# Nanobody changes against a halobacterial blue copper domain protein

The target was a blue (type 1) copper domain-containing protein from Halobacteria.

Target sequence: MVETRRSFLRAAGVTALAATAGCITDAAETPEFLTDGPSYDGWFENTSNFTGTLDYTGRGQVEVEVGVPGNGGHFGFGPAAIKVSPRTVVRWVWTGKGGSHDVVAVDGSFESDYHHQPGASFTHQFDEQGVHRYVCEAHAEKGMRGAVVVGH

Starting nanobody, numbered sequentially rather than by an antibody scheme: QVQLVESGGGLVQAGDSLRLSCAASGLTFSNYYMGWFRQAPGREREFVASINPSGGAKYGTDSVKGRFAISRDNAKNTMYLQMNSLKPEDTAVYYCAAWVLGSGSGVIYYWGQGTQVTVSS

Modelled complex:
């Protein structure tokens, strides 16, 4: 499962094998849950798809799906909570399920439009350390909430 | 005590227009995001449109965006939804909502009681 070379392409992007650091493929490392992640102070209390904070530190880009199963429908961010390094770009990608969703930071630092079609996307580069809470404004009461922890 | 009161619903024919109003009291209206949601029988409540404190609007789908216009009048503490070219699939109870996004657990939502819109073919 672990890639020993730089990832690029299976055939061109890919699973075969002469990668990296690289001999082979393009399987990403599986992130691990933080063992001592933030309490979030009840932020995820009614978020049924929250399972902990996944550690994505050391990656340049991380994807989060918008409209994953949870909260009585497709009203989740998947993963709900991630940790990233400073300067990481997070790309939210809509599944097209659950109706229209947006991605809006509670502190106002980033805000997407609403999208409802699969493959729509929104990006934000995170620089400031700390816990950045965000919601889908339409579904926050159902539990459609997320967090990005920025730190080492 | 916060109250949001919707008005302007009714029974109309396909192709007609309606204007919904939401009168707000008990809050500092100019600080709030405002929005419209709708719920048809047997369906989940869905987002229709929102408007931020400065007047910036967002819409749920391109079909709504081309036909509906959200606006606000902060001097009258009232938000509006102009609904043009109505279709039977727009039939629903329309709810006004108001919210602010605070730090931590400070996301607060208020809801109106709803107004019925029925569009006959």
């Amino acid at each position: 499962m672990v890639e020993t070379r730089r990832s690029f392409l299976r055939a061109a992007g890919v699973t075969a094998l002469a990668a990296t650091a690289g001999c082979i493929t393009d399987a990403a490392e599986t992130p691990e849950f933080l063992t001592d992640g933030p309490s979030y102070d009840g932020w995820f209390e009614n978020t049924s798809n929250f399972t902990g904070t996944l550690d994505y530190t050391g990656r340049g880009q991380v994807e989060v799906e918008v409209g994953v199963p949870g909260n009585g429908g497709h009203f989740g961010f998947g993963p709900a909570a991630i940790k990233v390094s400073p300067r990481t770009v997070v790309r939210w990608v809509w599944t097209g399920k659950g109706g229209s969703h947006d991605v809006v930071a509670v502190d106002g630092s980033f805000e997407s439009d609403y999208h409802h079609q699969p493959g729509a996307s929104f990006t934000h580069q995170f620089d400031e350390q700390g816990v950045h809470r965000y919601v889908c404004e339409a579904h926050a009461e159902k539990g459609m909430r997320g967090a990005v922890v920025v730190g080492h | 005590q916060v109250q949001l009161v919707e008005s302007g619903g009714g029974l109309v024919q396909a192709g007609d227009s309606l204007r919904l109003s939401c009168a707000a009291s008990g809050l500092t209206f100019s600080n709030y995001y405002m929005g419209w949601f709708r719920q048809a029988p047997g369906r989940e409540r869905e987002f229709v449109a929102s408007i931020n404190p400065s007047g910036g609007a967002k819409y749920g789908t391109d079909s709504v965006k081309g036909r509906f216009a959200i606006s606000r009048d902060n001097a009258k503490n009232t938000m509006y939804l102009q609904m043009n070219s109505l279709k039977p699939e727009d039939t629903a109870v329309y709810y006004c909502a108001a919210w602010v996004l605070g730090s931590g657990s400070g996301v607060i939502y208020y809801w109106g009681q709803g107004t019925q819109v029925t569009v006959s073919s």

All structures and binding outcomes here were computed, with no measurements behind them.

## Candidate 1: K58S

The K58S variant was predicted to bind far less tightly than its parent, the starting design. In the binder's CDR2, K58 had formed salt bridges with the target's D102, E111 and E137, donated a hydrogen bond to the S112 backbone and rested against Y114. Short, neutral serine probably could neither reach nor offset that acidic cluster, and the variant could not be placed reliably on the target.

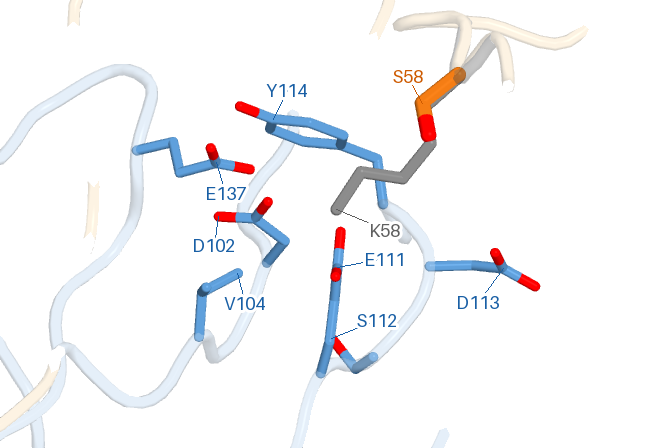
K58S overlaid on the parent's pose, with the old side chain gray, the new one orange and target residues, including D102, E111 and E137, blue. Each close-up shows one of several predicted models, with close polar atoms joined by dashes; a bond that most other predictions lack is treated as absent in the text.

## Candidate 2: K58V

With K58V in place, the binder plausibly bound much worse. Valine put a short, branched hydrocarbon where lysine's amine had met three target carboxylates. No dependable binding mode emerged, which again suggested that these acids needed a charged partner.

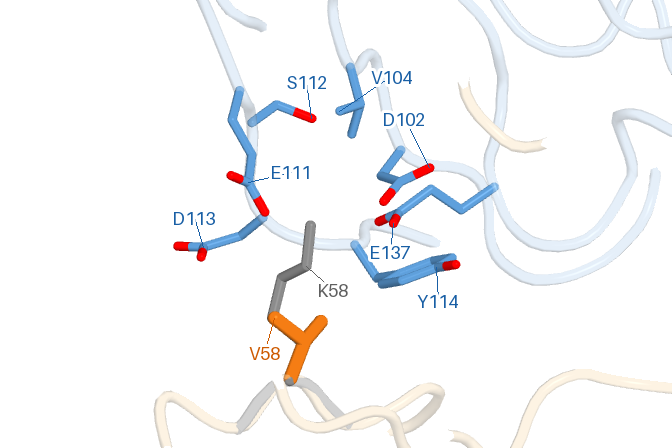
K58V overlaid on the parent's pose, with target D102, E111, Y114 and E137.

## Candidate 3: L101I

The change was L101I, and its predicted effect was a looser hold on the target. In CDR3, L101 had lain against the target's V104 and V106, whereas isoleucine touched V106 and V135. Both side chains are hydrophobic and equal in size, so the cost may have come from shape, since isoleucine branches closer to the backbone.

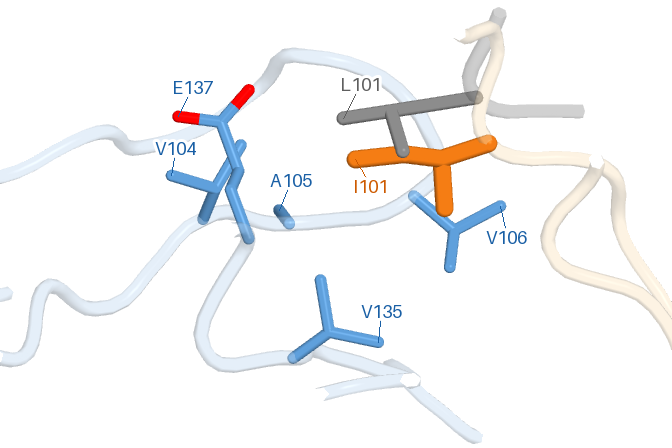
L101I beside target V104, V106 and V135.

## Candidate 4: K58R

K58R was expected to weaken the complex greatly. Arginine preserved the positive charge that the binder presented to target D102, E111 and E137, yet its complex was too uncertain to interpret. Charge alone seemed insufficient, perhaps because the broad, flat guanidinium group fitted less well than lysine's compact amine.

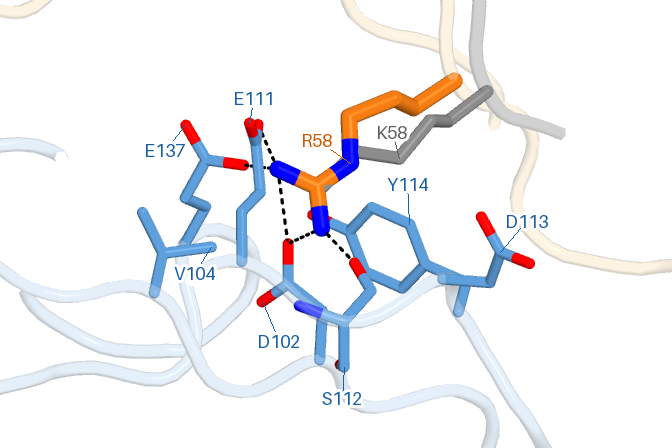
K58R among target D102, E111, Y114 and E137.

## Candidate 5: L101V

Within the binder, L101V sharply decreased the predicted affinity. Valine shares isoleucine's early branch and is one carbon shorter, so it may have fallen short of the target's V104 and V106, which leucine had covered. Its own contacts could not be read because its position on the target was uncertain.

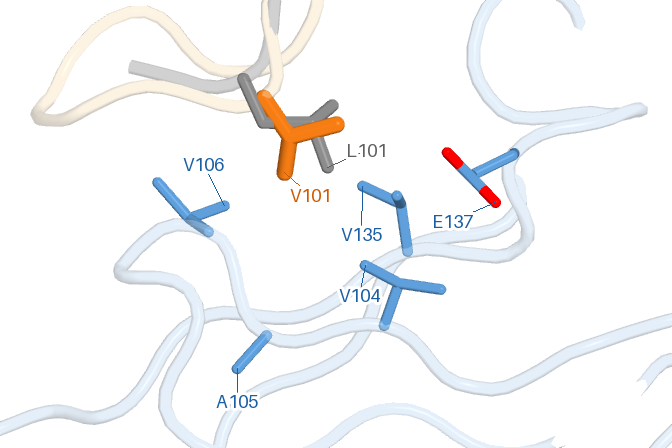
L101V with target V104, V106 and V135.

## Candidate 6: S50M

Variant S50M showed a large loss in computed affinity. The binder's S50, in CDR2, had only grazed the target's Y114. Methionine could in principle pack against that ring, but no convincing complex was obtained. The small serine may have occupied a space with little room to spare.

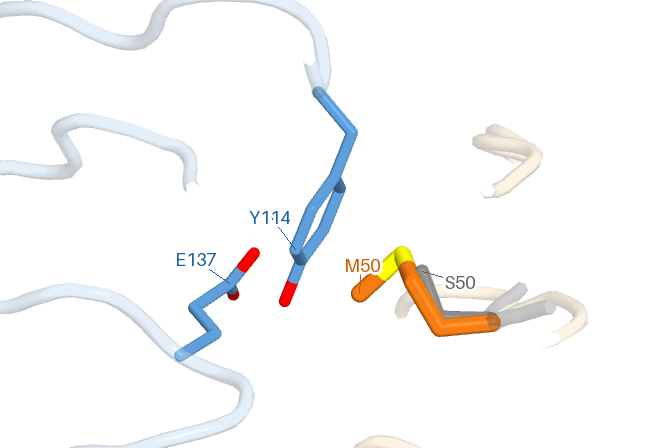
S50M near target Y114 and E137.

## Candidate 7: G102L

The G102L variant was predicted to bind more tightly than the parent. In CDR3, G102 had only brushed the target's V106, while leucine lightly touched both V106 and W43. Such faint contacts did not fully explain the gain. Leucine may have added a little hydrophobic cover or restrained a loop that glycine left flexible. This candidate became the parent.

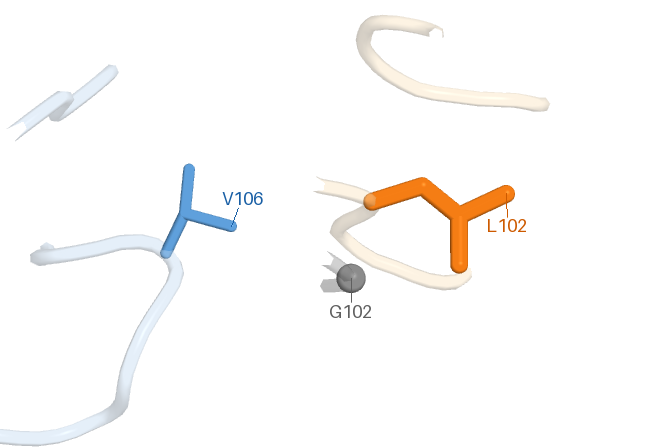
G102L next to target V106.

## Candidate 8: S50W

With S50W added, the binder plausibly bound far worse than the G102L parent. The largest side chain replaced a serine that had just reached the target's Y114, and the variant found no reliable placement. As with methionine, crowding was a likely cause.

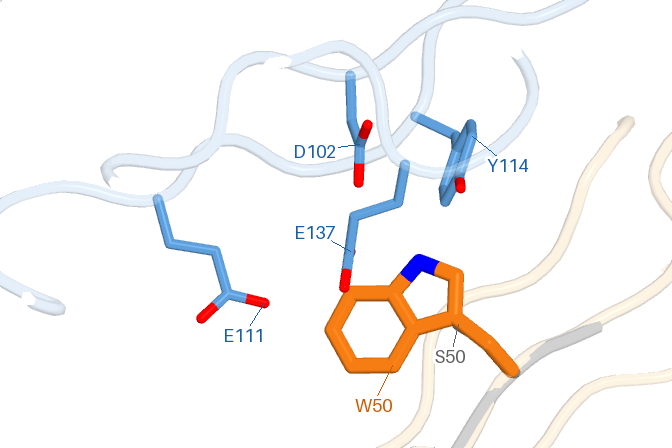
S50W overlaid on the parent's pose, with target D102, E111, Y114 and E137.

## Candidate 9: Y109Q

Changing Y109 to glutamine (Y109Q) loosened the modelled hold on the target. This CDR3 tyrosine had hydrogen-bonded to the backbone of the target's E137 and leaned on E141, in a short helix. Glutamine kept the E141 contact but lost the hydrogen bond, probably because it lacked tyrosine's reach.

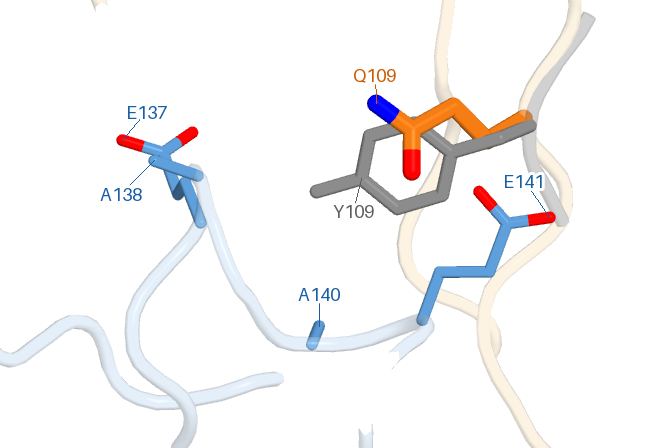
Y109Q with target E137, A140 and E141.

## Candidate 10: L101N

L101N was expected to leave the complex much weaker. In this parent, the binder's L101 sat against the target's V106 and V135. Asparagine resembles leucine in outline, but its polar amide would find no hydrogen-bonding partner in those valine side chains. That mismatch may have been why no trustworthy complex emerged.

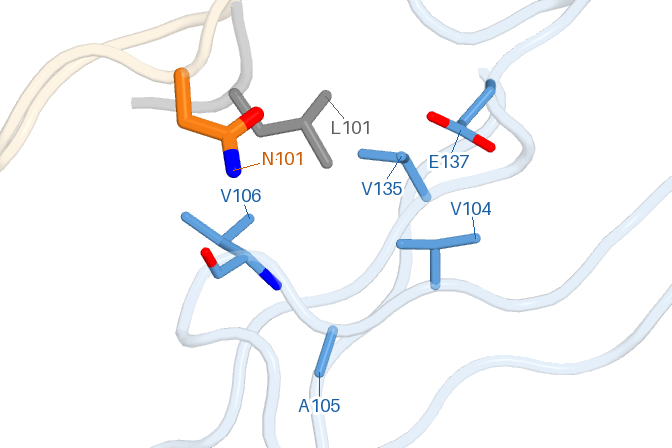
L101N overlaid on the parent's pose, with target V104, V106 and V135.

## Candidate 11: Y109R

The Y109R change increased the binder's predicted affinity. Arginine retained tyrosine's hydrogen bond to the target's E137 backbone and its packing on E141, and added a salt bridge to E141. A long, positive side chain appeared well matched to this acidic spot.

Elsewhere, the backbone of binder S105 gained a hydrogen bond to target R145, while binder W99 stopped packing against E137 and binder W111 lost its hydrogen bond to E141. The candidate, carrying G102L and Y109R, became the parent.

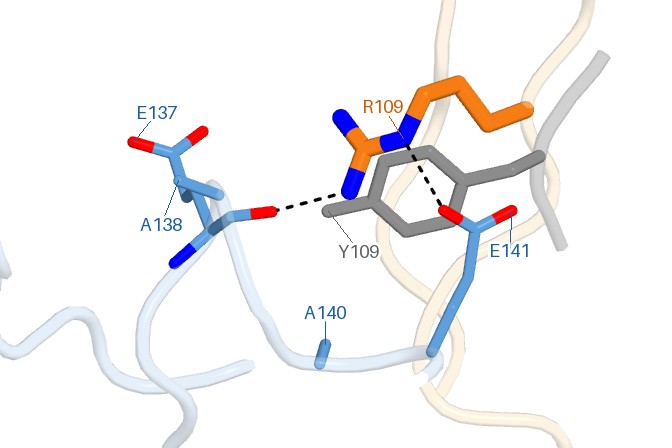
Y109R with target E137, A138, A140 and E141.

## Candidate 12: K58R

Variant K58R, tested on the new parent, showed a large loss in computed affinity. This time its contacts could be read. Arginine kept the salt bridges to target D102, E111 and E137, the S112 backbone hydrogen bond and the Y114 contact, and it packed against E111 instead of D113. So small a difference did not account for the loss, though lysine had now been favored over arginine in two backgrounds.

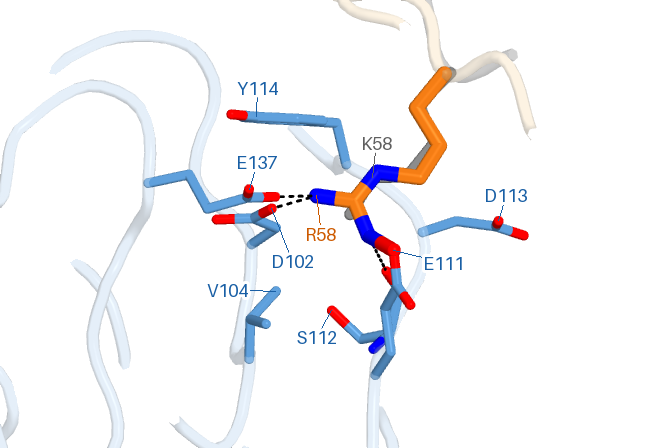
K58R with target D102, E111, D113, Y114 and E137.

## Candidate 13: V107F

The V107F variant was predicted to bind less tightly than the parent. In CDR3, V107 had rested on the target's A140, and phenylalanine extended that contact to E141. Binder S105 also came against target G42, and binder R109 gained a hydrogen bond to the A138 backbone. These added contacts left the loss unexplained, although the bulky ring may have strained the loop.

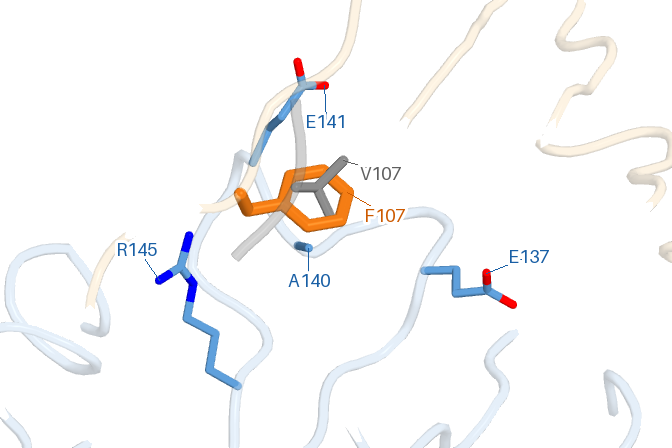
V107F beside target A140, E141 and R145.

## Candidate 14: S105G

With S105G in place, the binder plausibly bound much worse. The backbone hydrogen bond from this CDR3 position to the target's R145 disappeared, leaving glycine only skimming W43 and R145, although binder W99 regained its packing on E137. Glycine has the same backbone groups, so serine's role may have been to hold the loop in a shape that presented them.

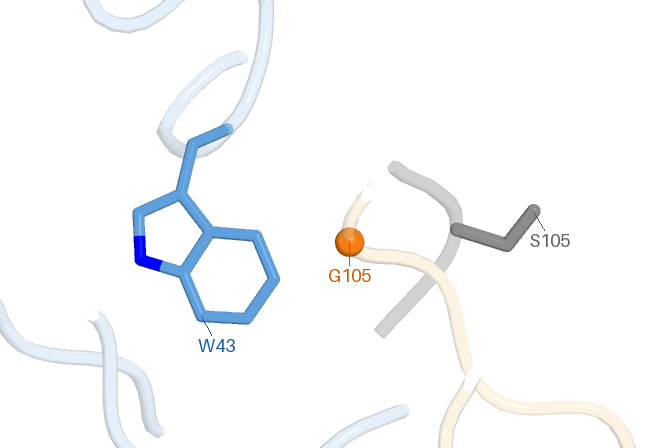
S105G near target W43.

## Candidate 15: L101F

The change was L101F, and the predicted hold became far looser. Binder L101 had touched the target's V104 and E137 in this parent, whereas phenylalanine lay against V106 and V135. Binder W99 packed on E137 again, but the S105 hydrogen bond to target R145 and the R109 salt bridge to target E141 were both lost. The larger ring seemed to find hydrophobic partners at the expense of the rest of CDR3.

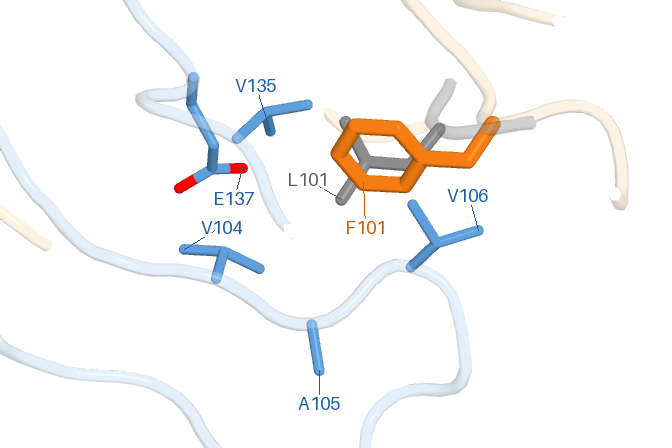
L101F with target V104, V106, V135 and E137.

## Candidate 16: S50I

S50I was expected to weaken the complex severely. Branched isoleucine replaced the binder's small serine at the edge of target Y114, and no credible binding mode was found. Methionine, tryptophan and isoleucine are all larger and less polar than serine, so a lack of space could not be separated from a need for the hydroxyl.

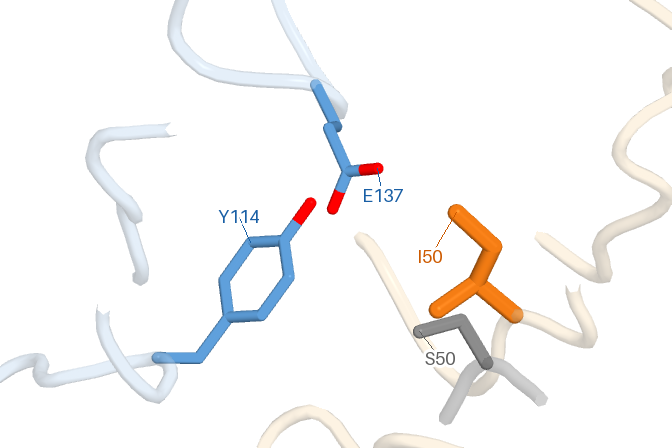
S50I near target Y114 and E137.

## Candidate 17: R109S

Within the binder, R109S greatly decreased the predicted affinity. Serine hydrogen-bonded to the target's E141 but gave up arginine's salt bridge, packing and bond to the E137 backbone. Binder S105 also lost its bond to target R145, while binder W99 regained its packing on E137. As with glutamine, a shorter neutral side chain seemed unable to span E137 and E141.

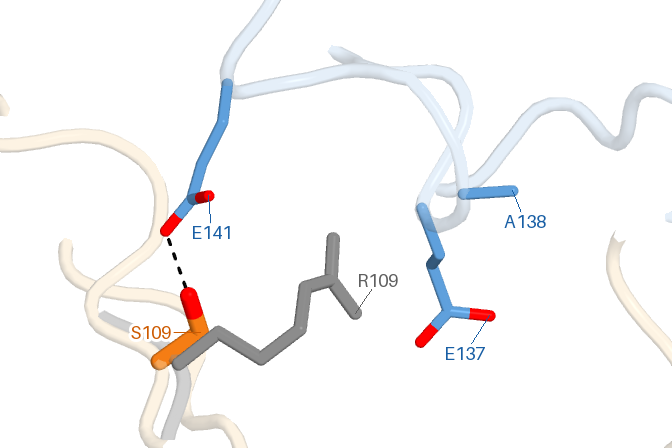
R109S with target E137, A138 and E141.

## The final design: G102L and Y109R

The best design overall was candidate 11, which carried G102L and Y109R. It was predicted to bind far better than the starting nanobody, with a confidently modelled interface.

Final sequence: QVQLVESGGGLVQAGDSLRLSCAASGLTFSNYYMGWFRQAPGREREFVASINPSGGAKYGTDSVKGRFAISRDNAKNTMYLQMNSLKPEDTAVYYCAAWVLLSGSGVIRYWGQGTQVTVSS

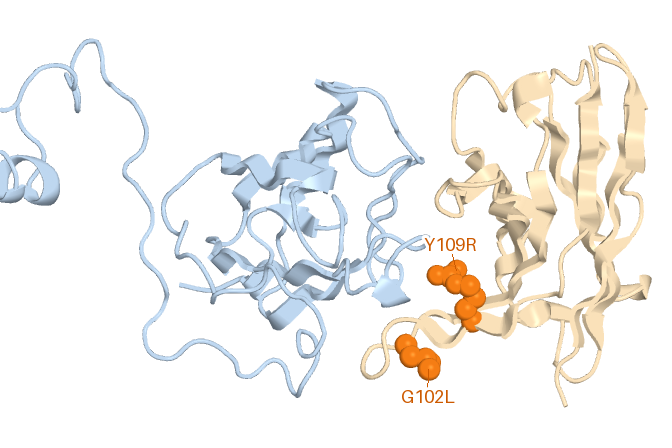
The final complex, with the target pale blue, the binder pale orange and the changed side chains, L102 and R109, as orange spheres.

## What the target wanted from a binder

The predictions favored positive side chains of the right shape at two acidic sites. Binder position 58 needed lysine to meet the target's D102, E111 and E137, and even arginine was a poor substitute. Position 109 did best with arginine, which reached the target's E137 backbone and paired with E141. Tyrosine made the backbone bond without the charge, while glutamine and serine offered neither.

In the rest of CDR3, the models preferred leucine at 101 beside the target's V104, V106 and V135, leucine over glycine at 102, serine over glycine at 105 near target R145, and valine over phenylalanine at 107 on target A140.

Several unvaried binder residues completed the interface, so their preferences remained untested. Y33 rested on target E137, and W99 hydrogen-bonded to it. In the framework, F37 and F47 covered target A138, F47 also met Y114, the G60 backbone bonded to S100, and T61 lay against H116.

The predictions argued against replacing binder K58, putting larger hydrophobic residues at 50, or using early-branching, polar or aromatic residues at 101. They also cautioned against choosing by contacts alone, since V107F added some and K58R kept nearly all, yet both were predicted to bind worse.